# Side-chain swaps in a minibinder against a nucleotidyl transferase domain protein

The target was a polymerase nucleotidyl transferase domain-containing protein from Hyphomicrobiales.

Target sequence: MRRDELIEGILAEADAIRALGATALYIFGSRARDEARDDSDLDAYVDVAPERFGLVELVRLEDLLKSALQIEVQLSTRDALHPRLRARIEREAVRVL

Starting binder sequence: RTDDEVERVLRHLLKAIPIVENQEDYLLRMKRSLEELRADFGGDPERYAYYKRRFAKILERFEERQRELGRPFSPRERELIAEVRRLLQ

Modelled complex:
Amino acid sequence: MRRDELIEGILAEADAIRALGATALYIFGSRARDEARDDSDLDAYVDVAPERFGLVELVRLEDLLKSALQIEVQLSTRDALHPRLRARIEREAVRVL
Amino acid sequence: RTDDEVERVLRHLLKAIPIVENQEDYLLRMKRSLEELRADFGGDPERYAYYKRRFAKILERFEERQRELGRPFSPRERELIAEVRRLLQ
């Protein structure tokens, strides 16, 4: 699946994503660079409303994206990105919503 | 709500231990997850007890890791640990 198709698929779920408590969603890694193999996971992170967004919401958001895109999703909140990688990930990330 | 969802919550908590920067936030996430577990599985004593044991082991690993890193808990964080332990009883 090409990056533009991924972005379109994510945007089609924007209301459901926000309902789970995500306030922004970013993609990064090979799929954001349009260099992914078919079996590559989608790497993504979210900004969240922290009082409304816990680990159950994270897991449910992973499932929502997996169902919509038919791709495995590696989802984190921004603060759960590996500290040594965070600045690089933020520089390369593409904001979707 | 499902066993798969609980297993994935447990996995996220376990994977975060090596990279925790904010101990209070981690403990609040664990506390919320335990409250949700009670709401979803409190009526199934065998599964509820099984999952509580899983959360208890993750708390032990978190505490051990923070001690290894020389990160003493603040009074607020100790209060949160006590709250988590009460939920595990």
């Amino acid at each position: 699946m090409r990056r533009d198709e991924l972005i379109e698929g994510i945007l089609a779920e924007a209301d459901a994503i926000r309902a789970l408590g995500a306030t922004a969603l970013y993609i990064f890694g090979s799929r954001a660079r349009d260099e992914a193999r078919d079996d590559s996971d989608l790497d993504a992170y979210v900004d969240v409303a922290p009082e409304r967004f816990g680990l159950v919401e994270l897991v449910r958001l992973e499932d929502l994206l997996k169902s919509a895109l038919q791709i495995e999703v590696q989802l984190s909140t921004r603060d759960a990105l590996h500290p040594r990688l965070r600045a690089r990930i933020e520089r390369e990330a593409v904001r979707v919503l | 709500r499902t066993d798969d969802e609980v297993e994935r919550v447990l996995r996220h908590l376990l994977k975060a231990i090596p990279i925790v920067e904010n101990q209070e936030d981690y403990l609040l996430r664990m506390k919320r997850s335990l409250e949700e577990l009670r709401a979803d599985f409190g009526g199934d004593p065998e599964r509820y007890a099984y999952y509580k044991r899983r959360f208890a082991k993750i708390l032990e690993r978190f505490e051990e890791r923070q001690r290894e890193l020389g990160r003493p808990f603040s009074p607020r964080e100790r209060e949160l640990i006590a709250e988590v332990r009460r939920l595990l009883q």

All structures and effects on binding described here came from computation, and none was measured experimentally.

## 1. I19K and R32E

Binder Ile19, in a loop, lay against target His82 and Pro83. Binder Arg32, in helix 2, touched target Gly54 and hydrogen-bonded to the Glu51 backbone. The double mutant ranked lower than its parent, the starting design, and could not be placed reliably. Lost nonpolar contact or a new acid near target Glu51 may have been responsible.

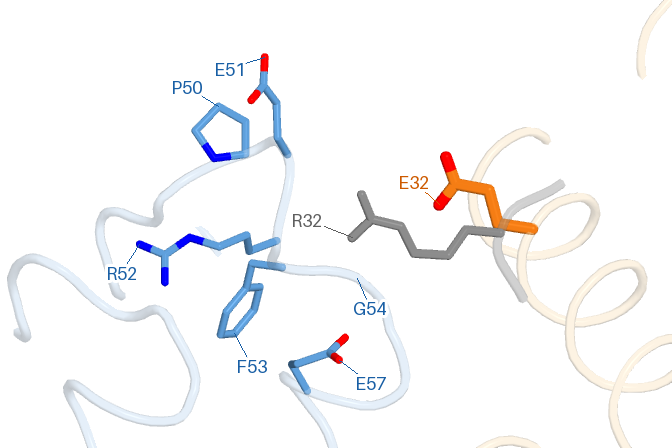
R32E near target Pro50 to Gly54 and Glu57, with the old side chain gray, the new one orange and target residues blue. The close-ups each come from a single predicted structure, whose polar contacts are dashed; the discussion ignores those that don't recur across predictions.

## 2. E5D and L13V

Both swaps shortened side chains in binder helix 1. Glu5 had touched target Val59 and formed a salt bridge with Arg60, while Leu13 had met target Leu55. This mutant ranked lower, and its binding mode was uncertain. Either shorter residue may have fallen out of reach of its partners.

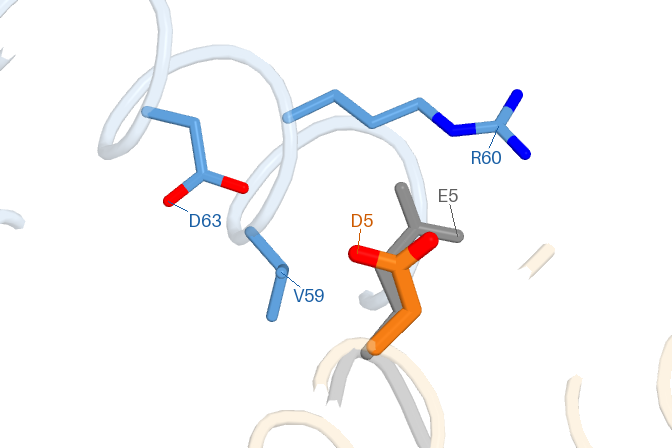
E5D laid onto the parent's pose, beside target Val59, Arg60 and Asp63.

## 3. S33W

Ser33, in binder helix 2, only grazed target Leu55. Tryptophan here lowered the ranking. No dependable complex emerged, possibly because the large ring lacked room.

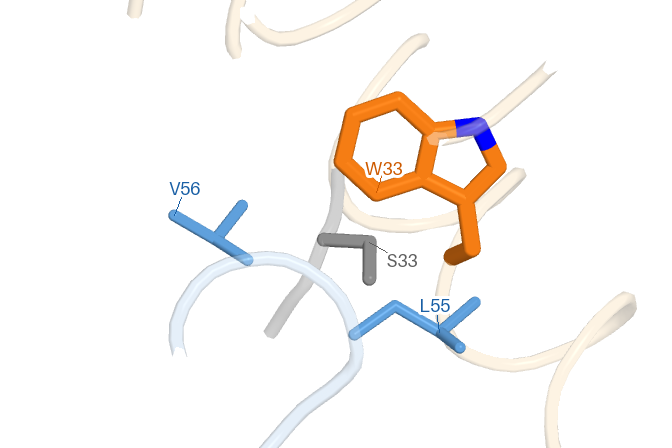
S33W beside target Leu55 and Val56.

## 4. R8W

Arg8, in binder helix 1, rested on target Val59, hydrogen-bonded to its backbone, and formed salt bridges with Glu62 and Asp63. The tryptophan mutant ranked below the parent and had no well-defined placement. An aromatic ring presumably could not replace the pairing with these acids.

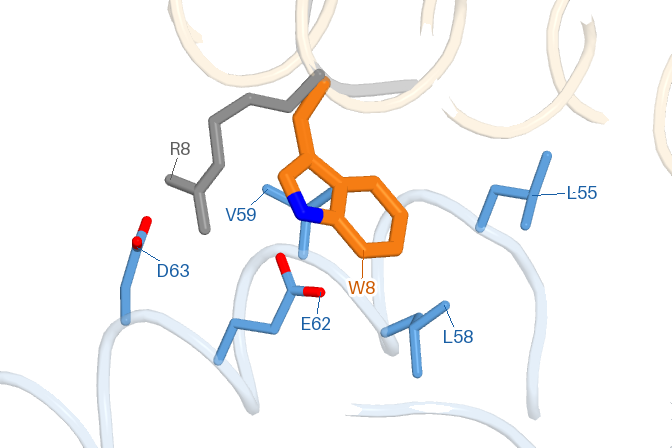
R8W laid onto the parent's pose, near target Val59, Glu62 and Asp63.

## 5. E5F

Binder Glu5 touched target Val59 and paired with Arg60, but also sat near the like-charged Asp63. With phenylalanine, the design ranked far higher and became the parent. The ring lay across target Val56, Val59 and Arg60. Binder Val9 shifted from target Val56 to Val59, Ile19 reached target Ala80, and Asp4 no longer approached target Asp63. Broader nonpolar contact and less repulsion probably outweighed the lost salt bridge.

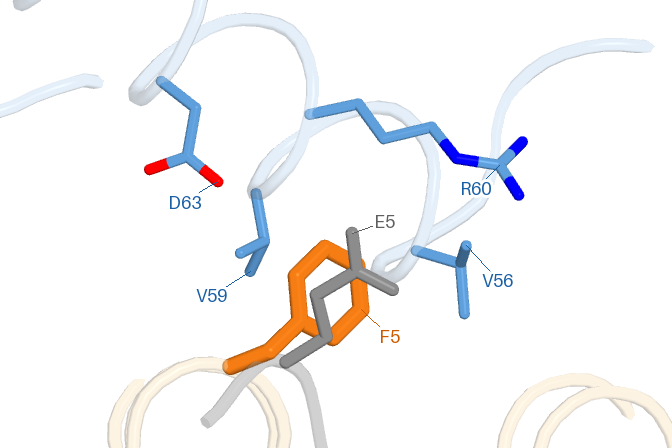
E5F with target Val56, Val59, Arg60 and Asp63.

## 6. F5I and R8N

Binder Phe5 covered target Val56, Val59 and Arg60, and binder Arg8 bridged to target Glu62 and Asp63. Swapping both gave a mutant that ranked far lower, with no trustworthy pose. Asparagine cannot form salt bridges and isoleucine covers less surface than phenylalanine, so either could have contributed.

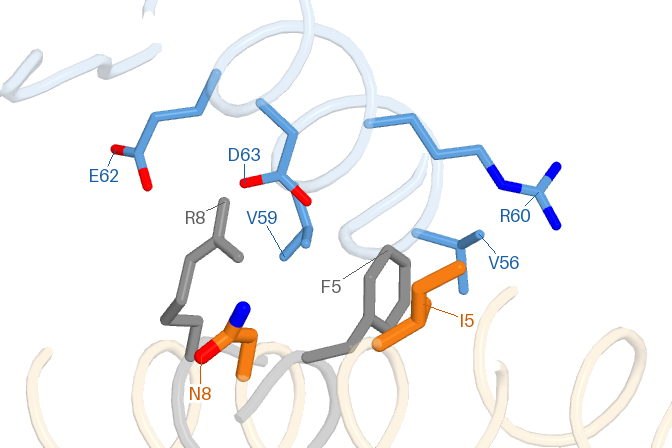
F5I and R8N with target Val56, Val59, Arg60, Glu62 and Asp63.

## 7. R29N

Arg29, in binder helix 2, formed a salt bridge with target Asp79. The asparagine mutant ranked lower. Asn29 touched target Leu55, but the bridge was gone, and binder Arg32 lost its links to target Glu57 and the Arg52 backbone. The new contact apparently did not repay these polar losses.

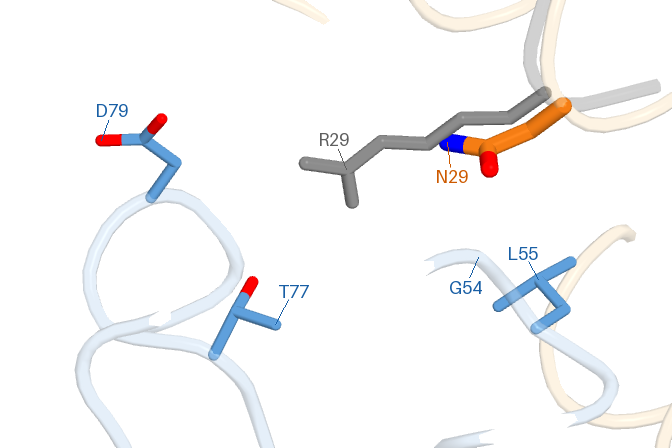
R29N among target Gly54, Leu55, Thr77 and Asp79.

## 8. R1M

The binder's N-terminal Arg1 lay close to another positive residue, target Arg60. Methionine ranked higher and was carried forward. Met1 settled against target Val56, which binder Val9 also regained. The swap likely relieved repulsion while extending the nonpolar contact.

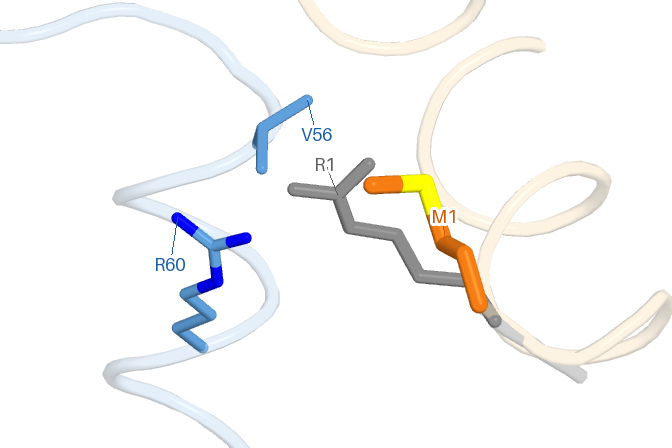
R1M beside target Val56 and Arg60.

## 9. R8L

Binder Arg8 still engaged target Val59, Glu62 and Asp63. The ranking fell far below the parent's with leucine, and the pose was unresolved. Together with R8W, this suggested that hydrophobic bulk could not substitute for arginine's charge and hydrogen bonding.

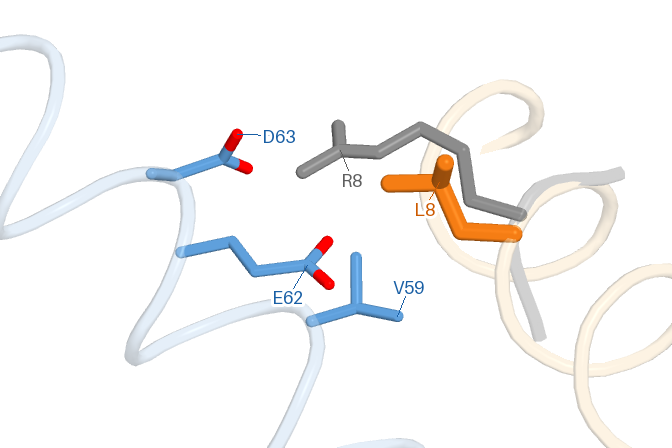
R8L laid onto the parent's pose, near target Val59, Glu62 and Asp63.

## 10. R32D and F55L

In this parent, binder Arg32 touched target Glu51 and hydrogen-bonded to the Pro50 and Glu51 backbone. Binder Phe55, in helix 3, had no consistent target partner. The pair of swaps ranked lower. Neither new residue kept contact with the target. Losing the hydrogen bonds was a plausible cause, although F55L might also have disturbed the binder's fold.

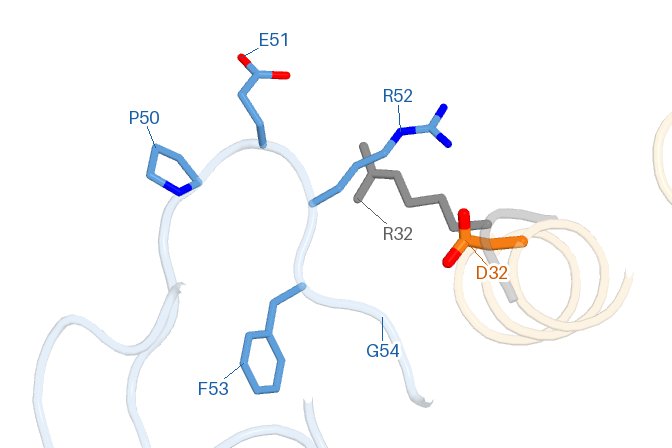
R32D beside the target loop from Pro50 to Gly54.

## 11. V9E

Val9, in binder helix 1, nestled among target Leu55, Val56 and Val59. Glutamate ranked far lower and left no credible arrangement of the complex. Burying a charge in this hydrophobic patch was probably too costly.

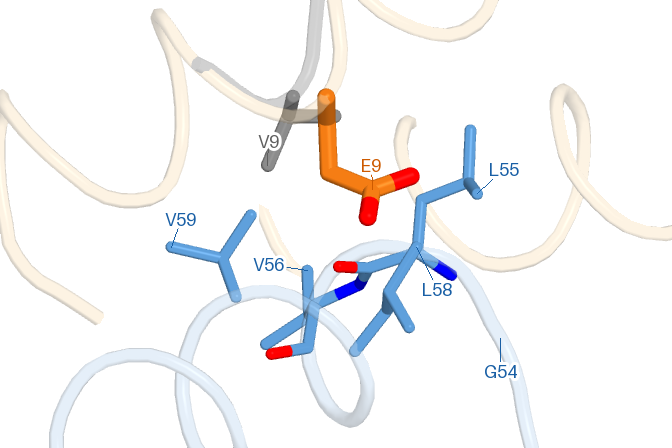
V9E laid onto the parent's pose, among target Leu55, Val56, Leu58 and Val59.

## 12. F5E and S33A

Binder Phe5 contacted target Val56, Val59 and Arg60, while Ser33 brushed target Leu55 and Val56. The mutant ranked about level with the parent, which was retained. Glu5 regained its salt bridge to target Arg60 and its proximity to Asp63, and Ala33 made no lasting contact. The contacts did not explain why reversing E5F cost so little, though Met1 or Ala33 may have compensated.

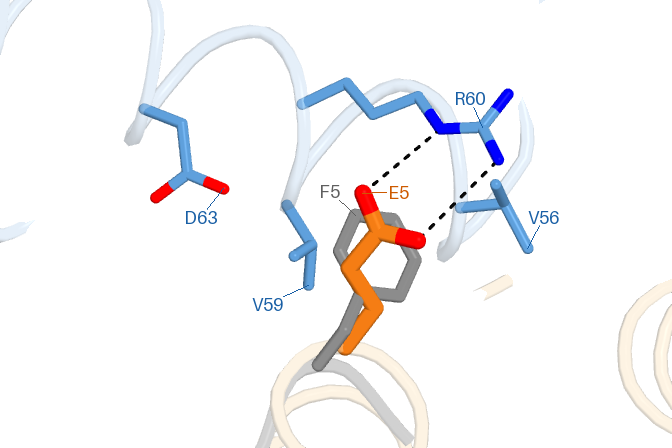
F5E with target Val56, Val59, Arg60 and Asp63.

## 13. R8K

This swap preserved the charge of binder Arg8, which reached target Glu62, Asp63 and the Val59 backbone. Lysine ranked lower. It still touched Val59 and paired with Asp63, but lost the Glu62 bridge and the backbone hydrogen bond. Arginine's branched tip seemed better able to serve several partners at once.

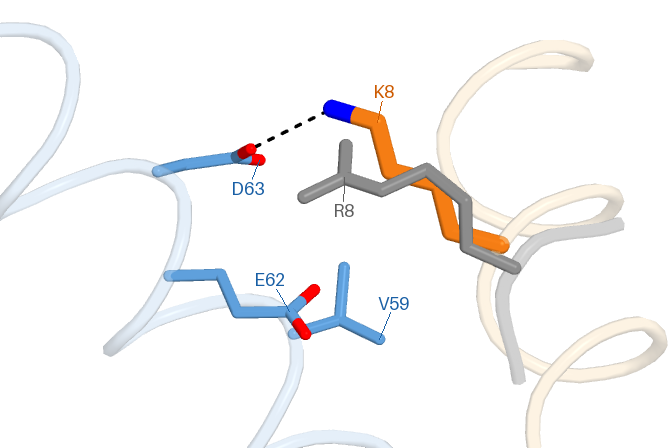
R8K facing target Val59, Glu62 and Asp63.

## 14. F5E and D25L

Binder Phe5 lay on target Val56, Val59 and Arg60. Asp25, in binder helix 2, had no stable contact in this parent, though it had been near target Asp79 in the starting design. The double mutant ranked far higher and became the parent. Glu5 again touched target Val59 and paired with Arg60, while Leu25 only skimmed Asp79. Because F5E had brought no gain alongside S33A, D25L was the likelier contributor, perhaps by removing negative charge near Asp79. It was not tested alone, however.

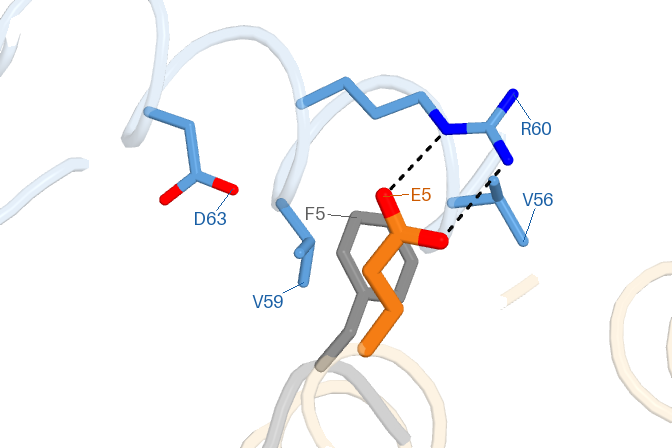
F5E beside target Val56, Val59, Arg60 and Asp63.

## 15. R32M

Binder Arg32 now hydrogen-bonded to the backbone of target Pro50. Methionine left the ranking essentially unchanged and was not kept. Met32 leaned on target Gly54, while binder Leu25 and Arg29 gained contact with target Asp79 and Thr77, respectively. These gains may have offset the lost hydrogen bond.

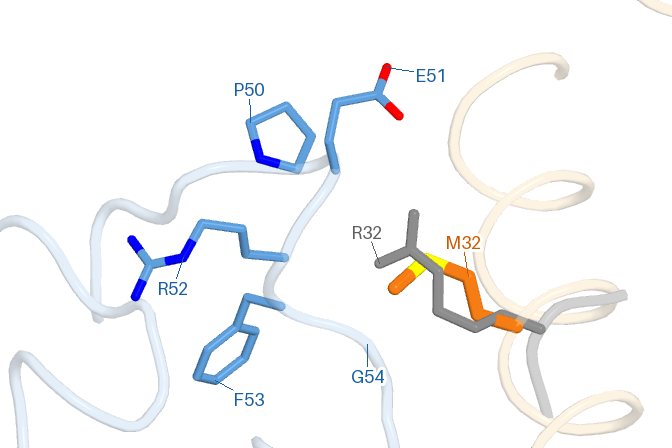
R32M beside the target loop from Pro50 to Gly54.

## 16. V9D

Binder Val9 sat against target Leu55 and Val56. The aspartate mutant ranked far below the parent and could not be positioned with confidence. As with V9E, an acid appeared poorly suited to this nonpolar surface.

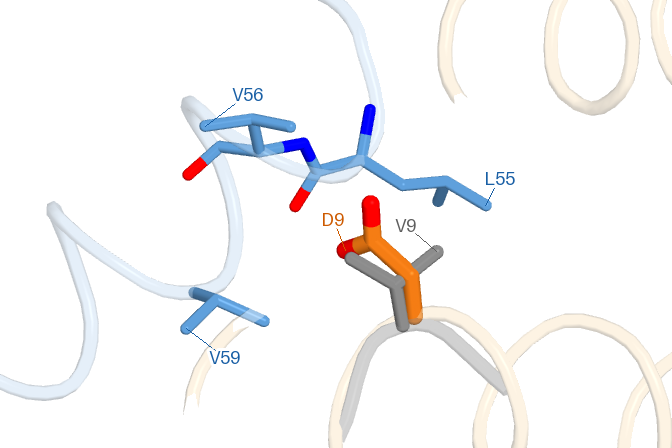
V9D laid onto the parent's pose, near target Leu55, Val56 and Val59.

## Final design and target preferences

Mutant 14 was the best design overall. It ranked far higher than the start, had a confidently predicted interface, and differed from the start only by R1M and D25L.

Final binder sequence: MTDDEVERVLRHLLKAIPIVENQELYLLRMKRSLEELRADFGGDPERYAYYKRRFAKILERFEERQRELGRPFSPRERELIAEVRRLLQ

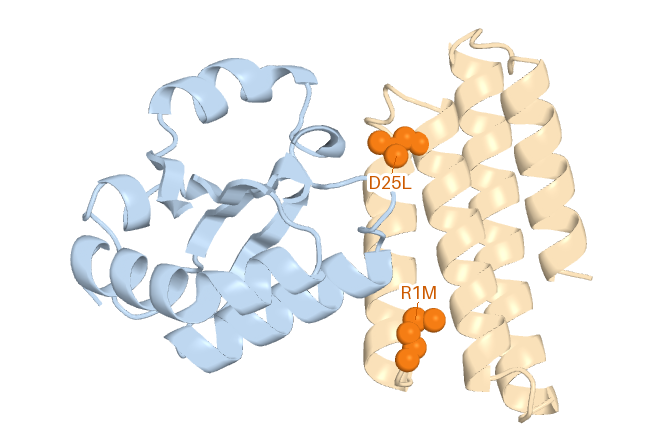
The final complex, with the target pale blue, the binder pale orange and the side chains changed by R1M and D25L as orange spheres.

The predictions favored nonpolar cover for target Leu55, Val56 and Val59, supplied largely by binder Met1, Val9 and Leu13. Beside this patch, arginine at binder position 8 outranked every replacement tried against target Glu62 and Asp63. Position 5 accommodated phenylalanine or glutamate, depending on the accompanying residues. Binder His12, Ile19 and Glu21 contacted target Glu62, Pro83 and Arg86, respectively, but were not tested individually.

On binder helix 2, the predictions favored Arg29 opposite target Asp79, probably with an uncharged residue at position 25, and arginine or methionine at position 32. They argued against acids at position 9, loss of Arg8 and tryptophan at position 33, and, less certainly, against acids at position 32.